A nanobody against RHTO0S24e01266g1_1, one mutation at a time

The starting design is a nanobody of 112 residues, set against a helical stretch and a neighboring loop of RHTO0S24e01266g1_1, a protein from Rhodotorula toruloides. All structures and outcomes here come from computation, not from experiment.

Target: MSASQQHQNPWTEQPKSLDDLKTYLVVVPDVPESKRMEVRSQHLEEARPAFANGWFIEAGATFADDSRTTMTGSYLLMRGESPEQIKARLSKDIYSEGGAWDVPNAQITPVFRAKH

Starting nanobody: EVQLVESGGGLVQAGGSLRLSCVASGIIVSKTFMAWYRQPPGNERDWVATIGPEFKIYADSVKGRFTVSRDNAKNTLYLQMNSLEPEDTATYYCWDEANGIWGQGTLVTVSS

The predicted pose of the binder on its target:
């Protein structure tokens, strides 16, 4: 398929076992002149199976500073097998293919979730 | 069930002003992320503005001319559009980010 062709939602795949996945805090910056707002409605719709299948635990946008006038990327609390596998899957998200996320520069930090 | 109803569109001369309203039910507007989008005739839907509990952000093409706001008592989202130009002609849609719900739209026509 050409670069102008179909996008496939990378989050519809179910993991074999959630217990075998690890939890990461991901901060993924946007590219310059990000197209995030152009593709955001599609991204949020496609994220529904990401949450339903257990890939995403929480997600949101980051801002440049506390004035909160410029979004600069996303944070994700998510599950995956490794930072490399996470980057590979993030690269297929509409935010990546649509010109928002700069996945090569994502920071992926292993985390443990405290119970409440 | 979430419902969004836009109103306030109409015909206006260039340089004029309009205020669009989006009355919401099934959500609390002050506690959610809401946005305005617009679709010019024959074109793709473009982002205009987003308002959340702690922020407002605008497309570059409307900064300084448009203001998004809300009235918590009326559970209503507003878009104040000033200094309107013919390229602002579009159907304007209210969008509830959390539920993925769109309103039906209200047409704004800006004549030169």
């Amino acid at each position: 398929m050409s670069a102008s062709q179909q996008h496939q939602n990378p989050w519809t795949e179910q993991p074999k076992s959630l217990d075998d996945l690890k939890t990461y805090l991901v901060v993924v910056p946007d590219v310059p002149e990000s197209k995030r707002m152009e593709v955001r409605s599609q991204h949020l719709e496609e994220a529904r199976p990401a949450f339903a299948n257990g890939w995403f635990i929480e997600a949101g946008a980051t801002f440049a500073d506390d004035s909160r006038t410029t979004m600069t990327g996303s944070y994700l609390l998510m599950r995956g097998e490794s930072p490399e596998q996470i980057k590979a899957r993030l690269s297929k998200d509409i935010y990546s293919e649509g010109g928002a996320w700069d996945v090569p520069n994502a920071q992926i930090t292993p985390v443990f979730r405290a119970k409440h | 069930e979430v419902q969004l109803v836009e109103s306030g569109g109409g015909l206006v001369q260039a340089g004029g002003s309009l205020r669009l309203s989006c009355v919401a039910s099934g959500i609390i507007v002050s506690k959610t992320f809401m946005a305005w989008y617009r679709q010019p005739p024959g074109n793709e839907r473009d982002w205009v503005a987003t308002i959340g509990p702690e922020f407002k952000i605008y497309a570059d093409s409307v900064k300084g001319r448009f203001t998004v706001s809300r009235d918590n008592a009326k559970n209503t989202l507003y878009l104040q559009m000033n200094s309107l130009e013919p390229e602002d002609t579009a159907t304007y849609y209210c969008w509830d980010e959390a539920n993925g719900i769109w309103g039906q739209g209200t047409l704004v026509t800006v004549s030169s």

Residues are numbered sequentially along each chain, not by an antibody scheme. The target's helical face runs from M37 to R48, and beside it lie F63 on a strand and a loop from S67 to M71.

The nanobody's CDR2 covers the loop side. Its E54 forms a salt bridge with target R68, F55 lies against target F63, R68 and M71, and I57 meets target M37, T69 and M71. In the framework, W47 rests on target M37 and Y37 hydrogen-bonds to that methionine's backbone. CDR3 follows the helix: W95 sits on target S41 and L44, E97 leans on target R40 and L44 and pairs its charge with R40, and the backbone of N99 hydrogen-bonds to target R48. Each step mutates the current lead, at first this design, and is judged against it.

Consider T50→D in CDR2, which is predicted to leave binding about where it was. The threonine only grazes target M37, while the aspartate forms a salt bridge with target R40. Binder F33 also picks up target M71, and binder Y37 hydrogen-bonds to R40. But binder E97 loses its own bridge to that arginine, so one ion pair seems simply to replace another. The mutation is not kept.

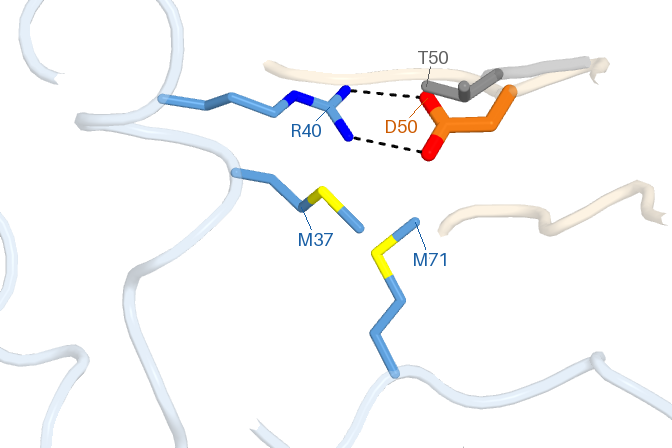
T50→D near target M37, R40 and M71, with the old side chain in gray, the new one in orange and target residues in blue. Each close-up shows one of several predicted models, with close polar atoms joined by dashes; the text counts only contacts that most of the models share.

With E54→R, also in CDR2, the nanobody is expected to grip the target about the same. Reversing the charge removes the salt bridge to target R68 and leaves the two arginines hardly in contact. That bridge apparently contributes little, perhaps because water competes well for charges at the edge of an interface. E54 stays.

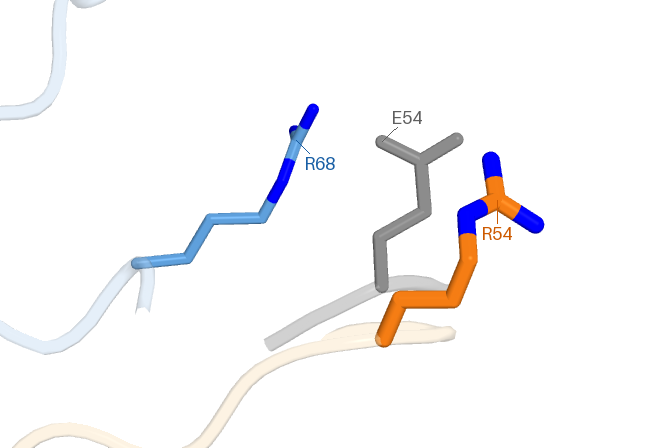
E54→R beside target R68.

Against this target, E54→D makes for an essentially unchanged binder in the prediction. The shorter acid keeps the salt bridge and also lies against target R68. With either acid or a base giving much the same result, this position looks permissive, and the lead is unchanged.

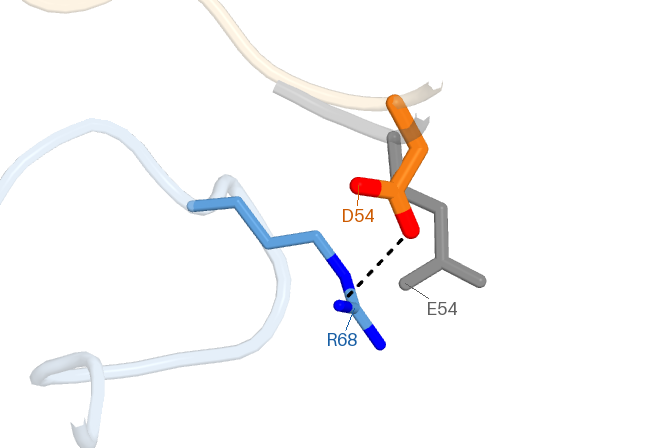
E54→D beside target R68.

The E97→D variant, altered in CDR3, is predicted to bind far worse. Glutamate lies along target R40 and L44 and forms a salt bridge with the arginine. Aspartate has the same charge on a chain one carbon shorter, and the complex no longer settles into a reliable pose. Reach may matter in this design, though there are no trustworthy new contacts to confirm it.

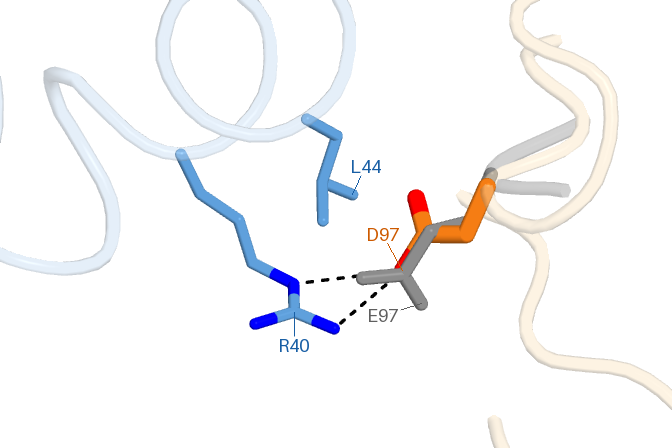
E97→D with target R40 and L44.

Looking at E97→W, the computed verdict on binding is strongly unfavorable. Again no convincing placement emerges. Tryptophan offers plenty of surface for target L44, but it cannot make glutamate's salt bridge with target R40, and its ring may be too bulky for the site. The lead keeps E97.

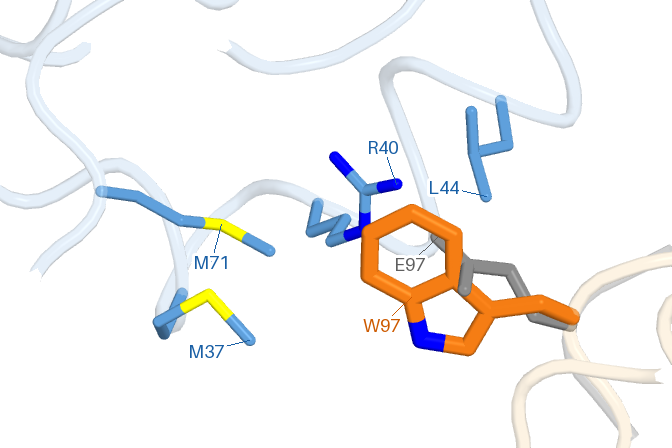
E97→W laid onto the earlier design's pose, with target M37, R40, L44 and M71.

For the binder carrying G100→T in CDR3, predicted association is on par with the current lead. Glycine just brushes target R48, whereas threonine rests on target L44, E45 and R48. Binder W95 and W102 both pick up target E45, and binder Y37 settles on target S41. In exchange, Y37 gives up its hydrogen bond to the target M37 backbone and W95 leaves L44. The gains and losses seem to cancel, and the mutation is set aside.

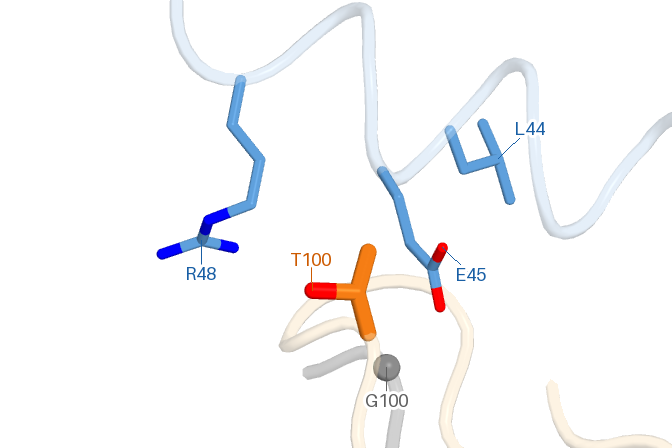
G100→T with target L44, E45 and R48.

Consider I57→S in CDR2, which improves predicted binding. Isoleucine presses on target M37, T69 and M71, while the small serine scarcely reaches M37, and the whole pose shifts. Binder F33 now lies on target M71. Binder Y37 trades its hydrogen bond to the M37 backbone for one to target S41, against which it also packs. Binder F55 leaves target F63 and R68 and sits on M37, T69 and M71, the very residues the isoleucine had covered. Removing bulk plausibly lets the nanobody seat itself better, and this variant becomes the current lead.

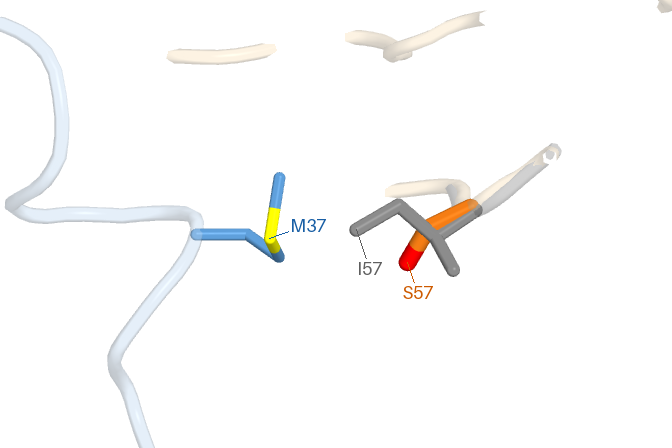
I57→S near target M37, with the old binder laid onto the new pose.

With F55→L in CDR2, the modelled grip is about the same. Leucine keeps the phenylalanine's contacts with target M37 and T69 but lets go of M71. A sizable hydrophobic side chain seems to be enough here even without a ring. The lead retains F55.

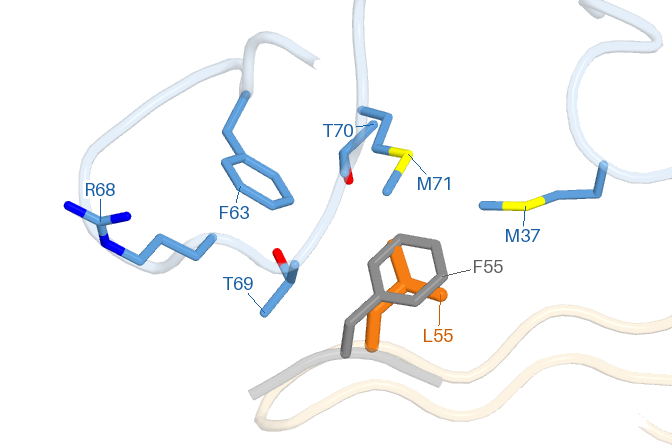
F55→L among target M37, F63, R68, T69, T70 and M71.

Against the target, F55→V makes for a much poorer predicted binder. No dependable pose replaces the one in which phenylalanine covers target M37, T69 and M71. Valine is hydrophobic too, but it is shorter than leucine and branches next to the backbone, so it probably cannot reach across this patch. It is dropped.

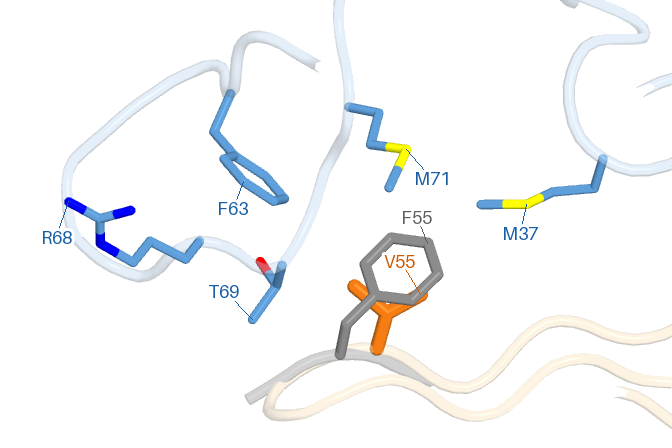
F55→V among target M37, F63, R68, T69 and M71.

The T50→L variant is expected to bind far worse. In the current lead, this CDR2 threonine sits against target M37, and with leucine the complex cannot be placed with confidence. Since the compact aspartate was tolerated in the earlier pose, crowding beside the methionine is a reasonable guess. T50 stays.

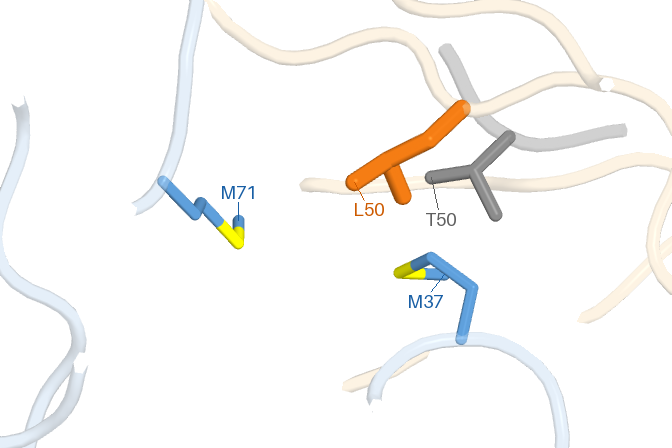
T50→L near target M37 and M71.

Looking at G100→L, the predicted verdict is favorable. Where glycine hardly meets target R48, leucine lies across target L44, E45 and R48, at the cost of the backbone hydrogen bond from binder N99 to R48. Glutamate and arginine have greasy stems beneath their charged tips, and together with L44 these can form a bed for a hydrophobic side chain. Threonine reached the same residues without a gain, but it is smaller, more polar and was tried before the pose shifted. The current lead now carries both I57→S and G100→L.

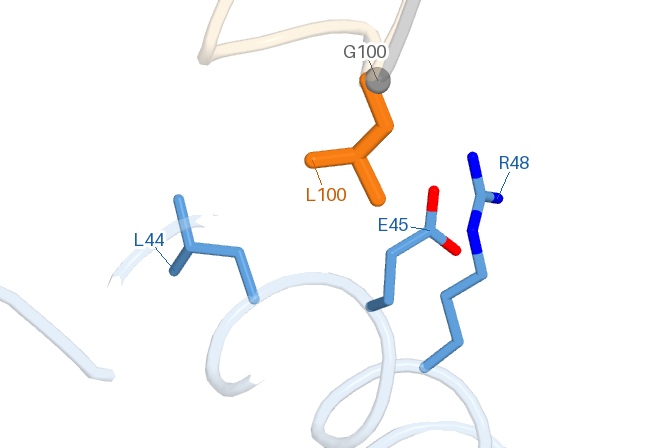
G100→L with target L44, E45 and R48.

For the binder carrying E97→D, now on this newer background, computed association is level with the current lead. Aspartate keeps the salt bridge to target R40 and the contact with L44, though it no longer lies along the arginine. Binder W95 and W102 gain contacts with target E45 as binder L100 loses its own. The same mutation was very damaging in the starting design, so the two adopted changes may have made the interface more forgiving of a short acid. The lead still keeps E97.

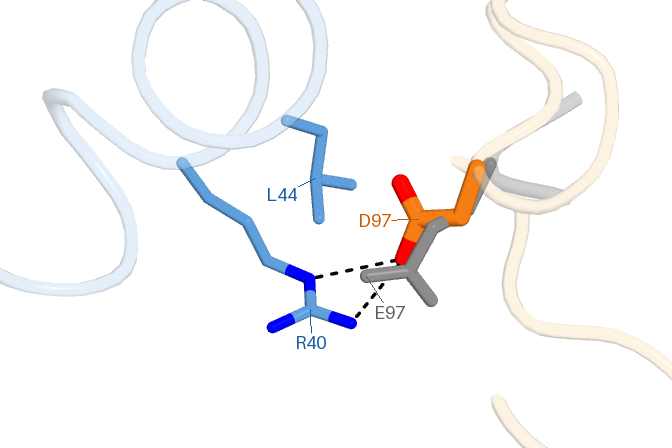
E97→D in the newer design, with target R40 and L44.

Consider W95→Y in CDR3, which has little effect on predicted binding. Tryptophan spans target S41 and L44, and the smaller tyrosine ring holds only S41. The loss may be cheap because binder E97 and L100 also cover L44. The mutation is not carried forward.

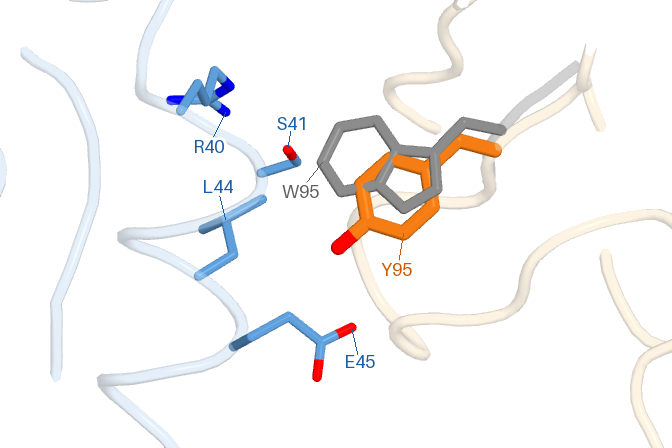
W95→Y with target R40, S41, L44 and E45.

With E97→Q, the nanobody is predicted to grip the target far worse. Glutamine has nearly glutamate's shape and still touches target L44, but it offers target R40 a neutral hydrogen bond in place of a salt bridge. Since aspartate was tolerated in this same lead, the negative charge appears to matter more than the exact length. E97 remains.

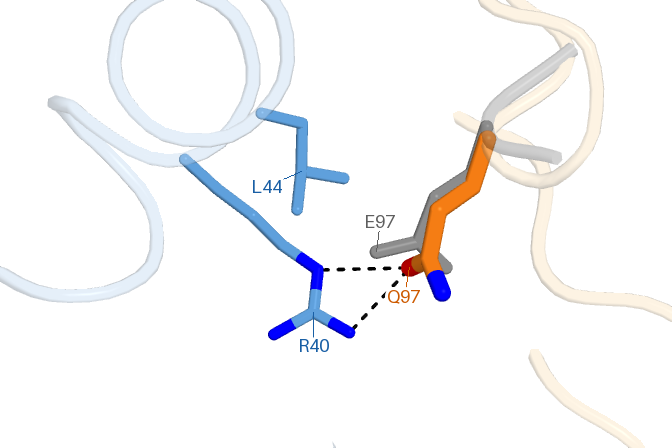
E97→Q with target R40 and L44.

Against the target, N99→D in CDR3 makes for much the same binder by computation. Asparagine and aspartate both only skim target R48. An acid near an arginine might be expected to form a salt bridge, but none appears, and the lead stays as it is.

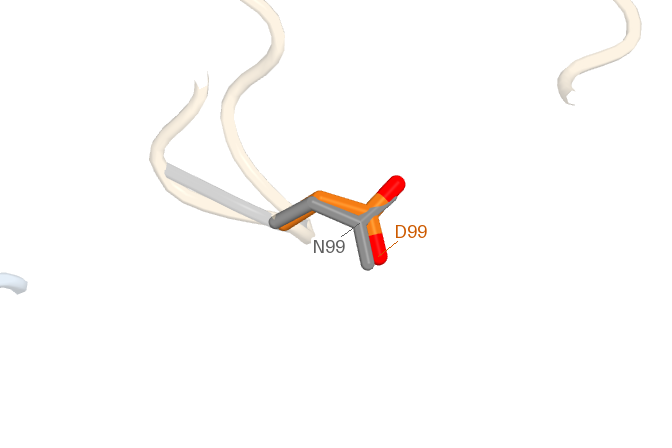
N99→D, with no target residue close enough to be drawn.

The F33→I variant, changed in CDR1, binds worse in the prediction. The phenylalanine ring rests on target M71, whereas isoleucine makes only glancing contact with M71 and R40. Aromatic rings pair well with methionine's polarizable sulfur, and the shorter, branched side chain probably cannot supply that surface. F33 is retained.

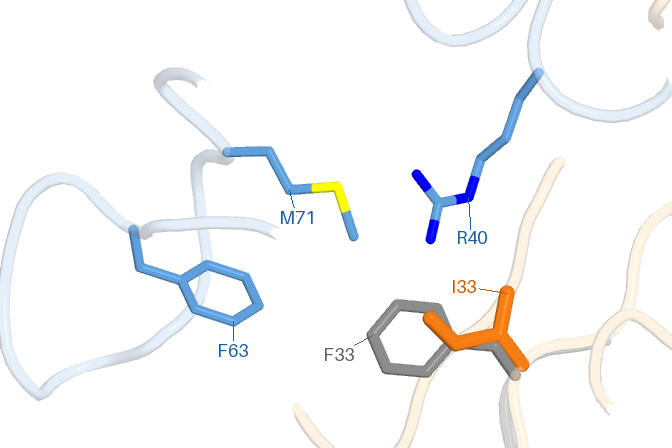
F33→I near target R40, F63 and M71.

Looking at L100→P, the modelled verdict on binding is sharply unfavorable. Leucine's coverage of target L44, E45 and R48 shrinks to a faint touch on R48. Proline folds back onto its own backbone, so it has little reach and may also distort CDR3. The mutation is discarded.

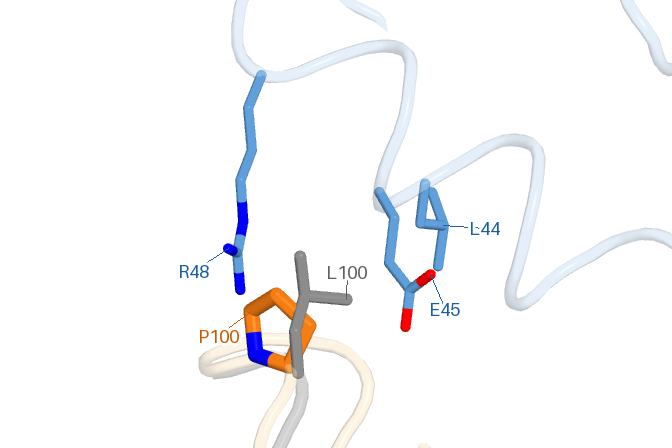
L100→P with target L44, E45 and R48.

For the binder carrying L100→S, predicted association is heavily disfavored relative to the current lead. Serine hydrogen-bonds to target E45, and far from this site binder E44 gains a hydrogen bond and packing with target Q5. These polar contacts apparently fail to replace the leucine's hydrophobic cover over target L44, E45 and R48, so L100 stays.

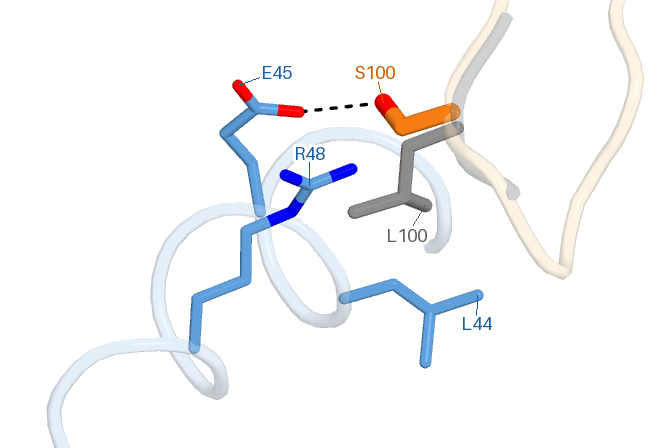
L100→S with target L44, E45 and R48.

Consider F55→Q, which greatly weakens predicted binding. Glutamine holds on to target T69 but loses both of the methionines that phenylalanine touches, M37 and M71. It is at least as long as the tolerated leucine, which suggests that this position needs hydrophobic character as well as reach. The lead keeps F55.

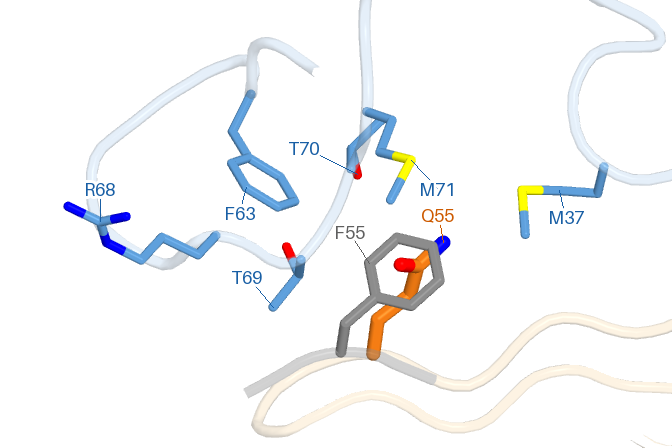
F55→Q among target M37, F63, R68, T69, T70 and M71.

The best design overall is the starting nanobody with I57→S and G100→L. It is predicted to bind far better than the start, and its modelled interface is of moderate confidence.

Final nanobody: EVQLVESGGGLVQAGGSLRLSCVASGIIVSKTFMAWYRQPPGNERDWVATIGPEFKSYADSVKGRFTVSRDNAKNTLYLQMNSLEPEDTATYYCWDEANLIWGQGTLVTVSS

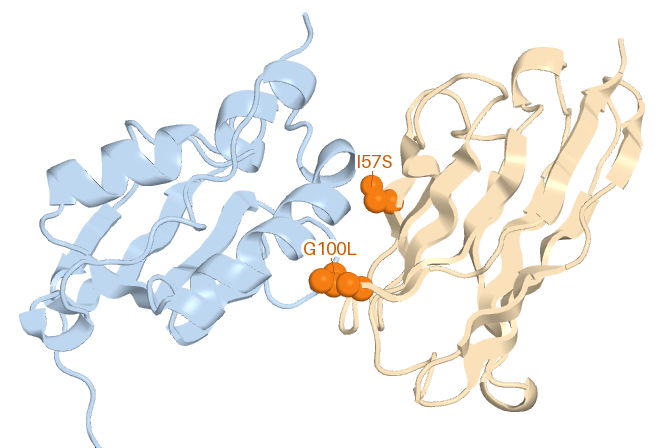
The final complex, with the target in pale blue, the binder in pale orange and the side chains that differ from the start as orange spheres.

The predictions favor a binder that covers two greasy patches on this target and pairs a charge between them. On the patch formed by target M37, T69 and M71, they favor phenylalanine or leucine at binder position 55, phenylalanine at 33, and modest side chains at 50 and 57, with serine preferred over isoleucine at 57. On target L44, E45 and R48, they favor leucine at binder position 100. Between the patches, target R40 calls for an acid at binder position 97, where glutamate suits both backgrounds and aspartate only the later one.

Binder W47 on target M37 and E38, and binder Y37, W95 and W102 around target S41, complete the interface, and tyrosine can stand in at 95. Charge changes at binder positions 54 and 99 make little predicted difference. The choices to avoid are valine or glutamine at 55, isoleucine at 33, leucine at 50, an uncharged residue at 97, and proline or serine at 100.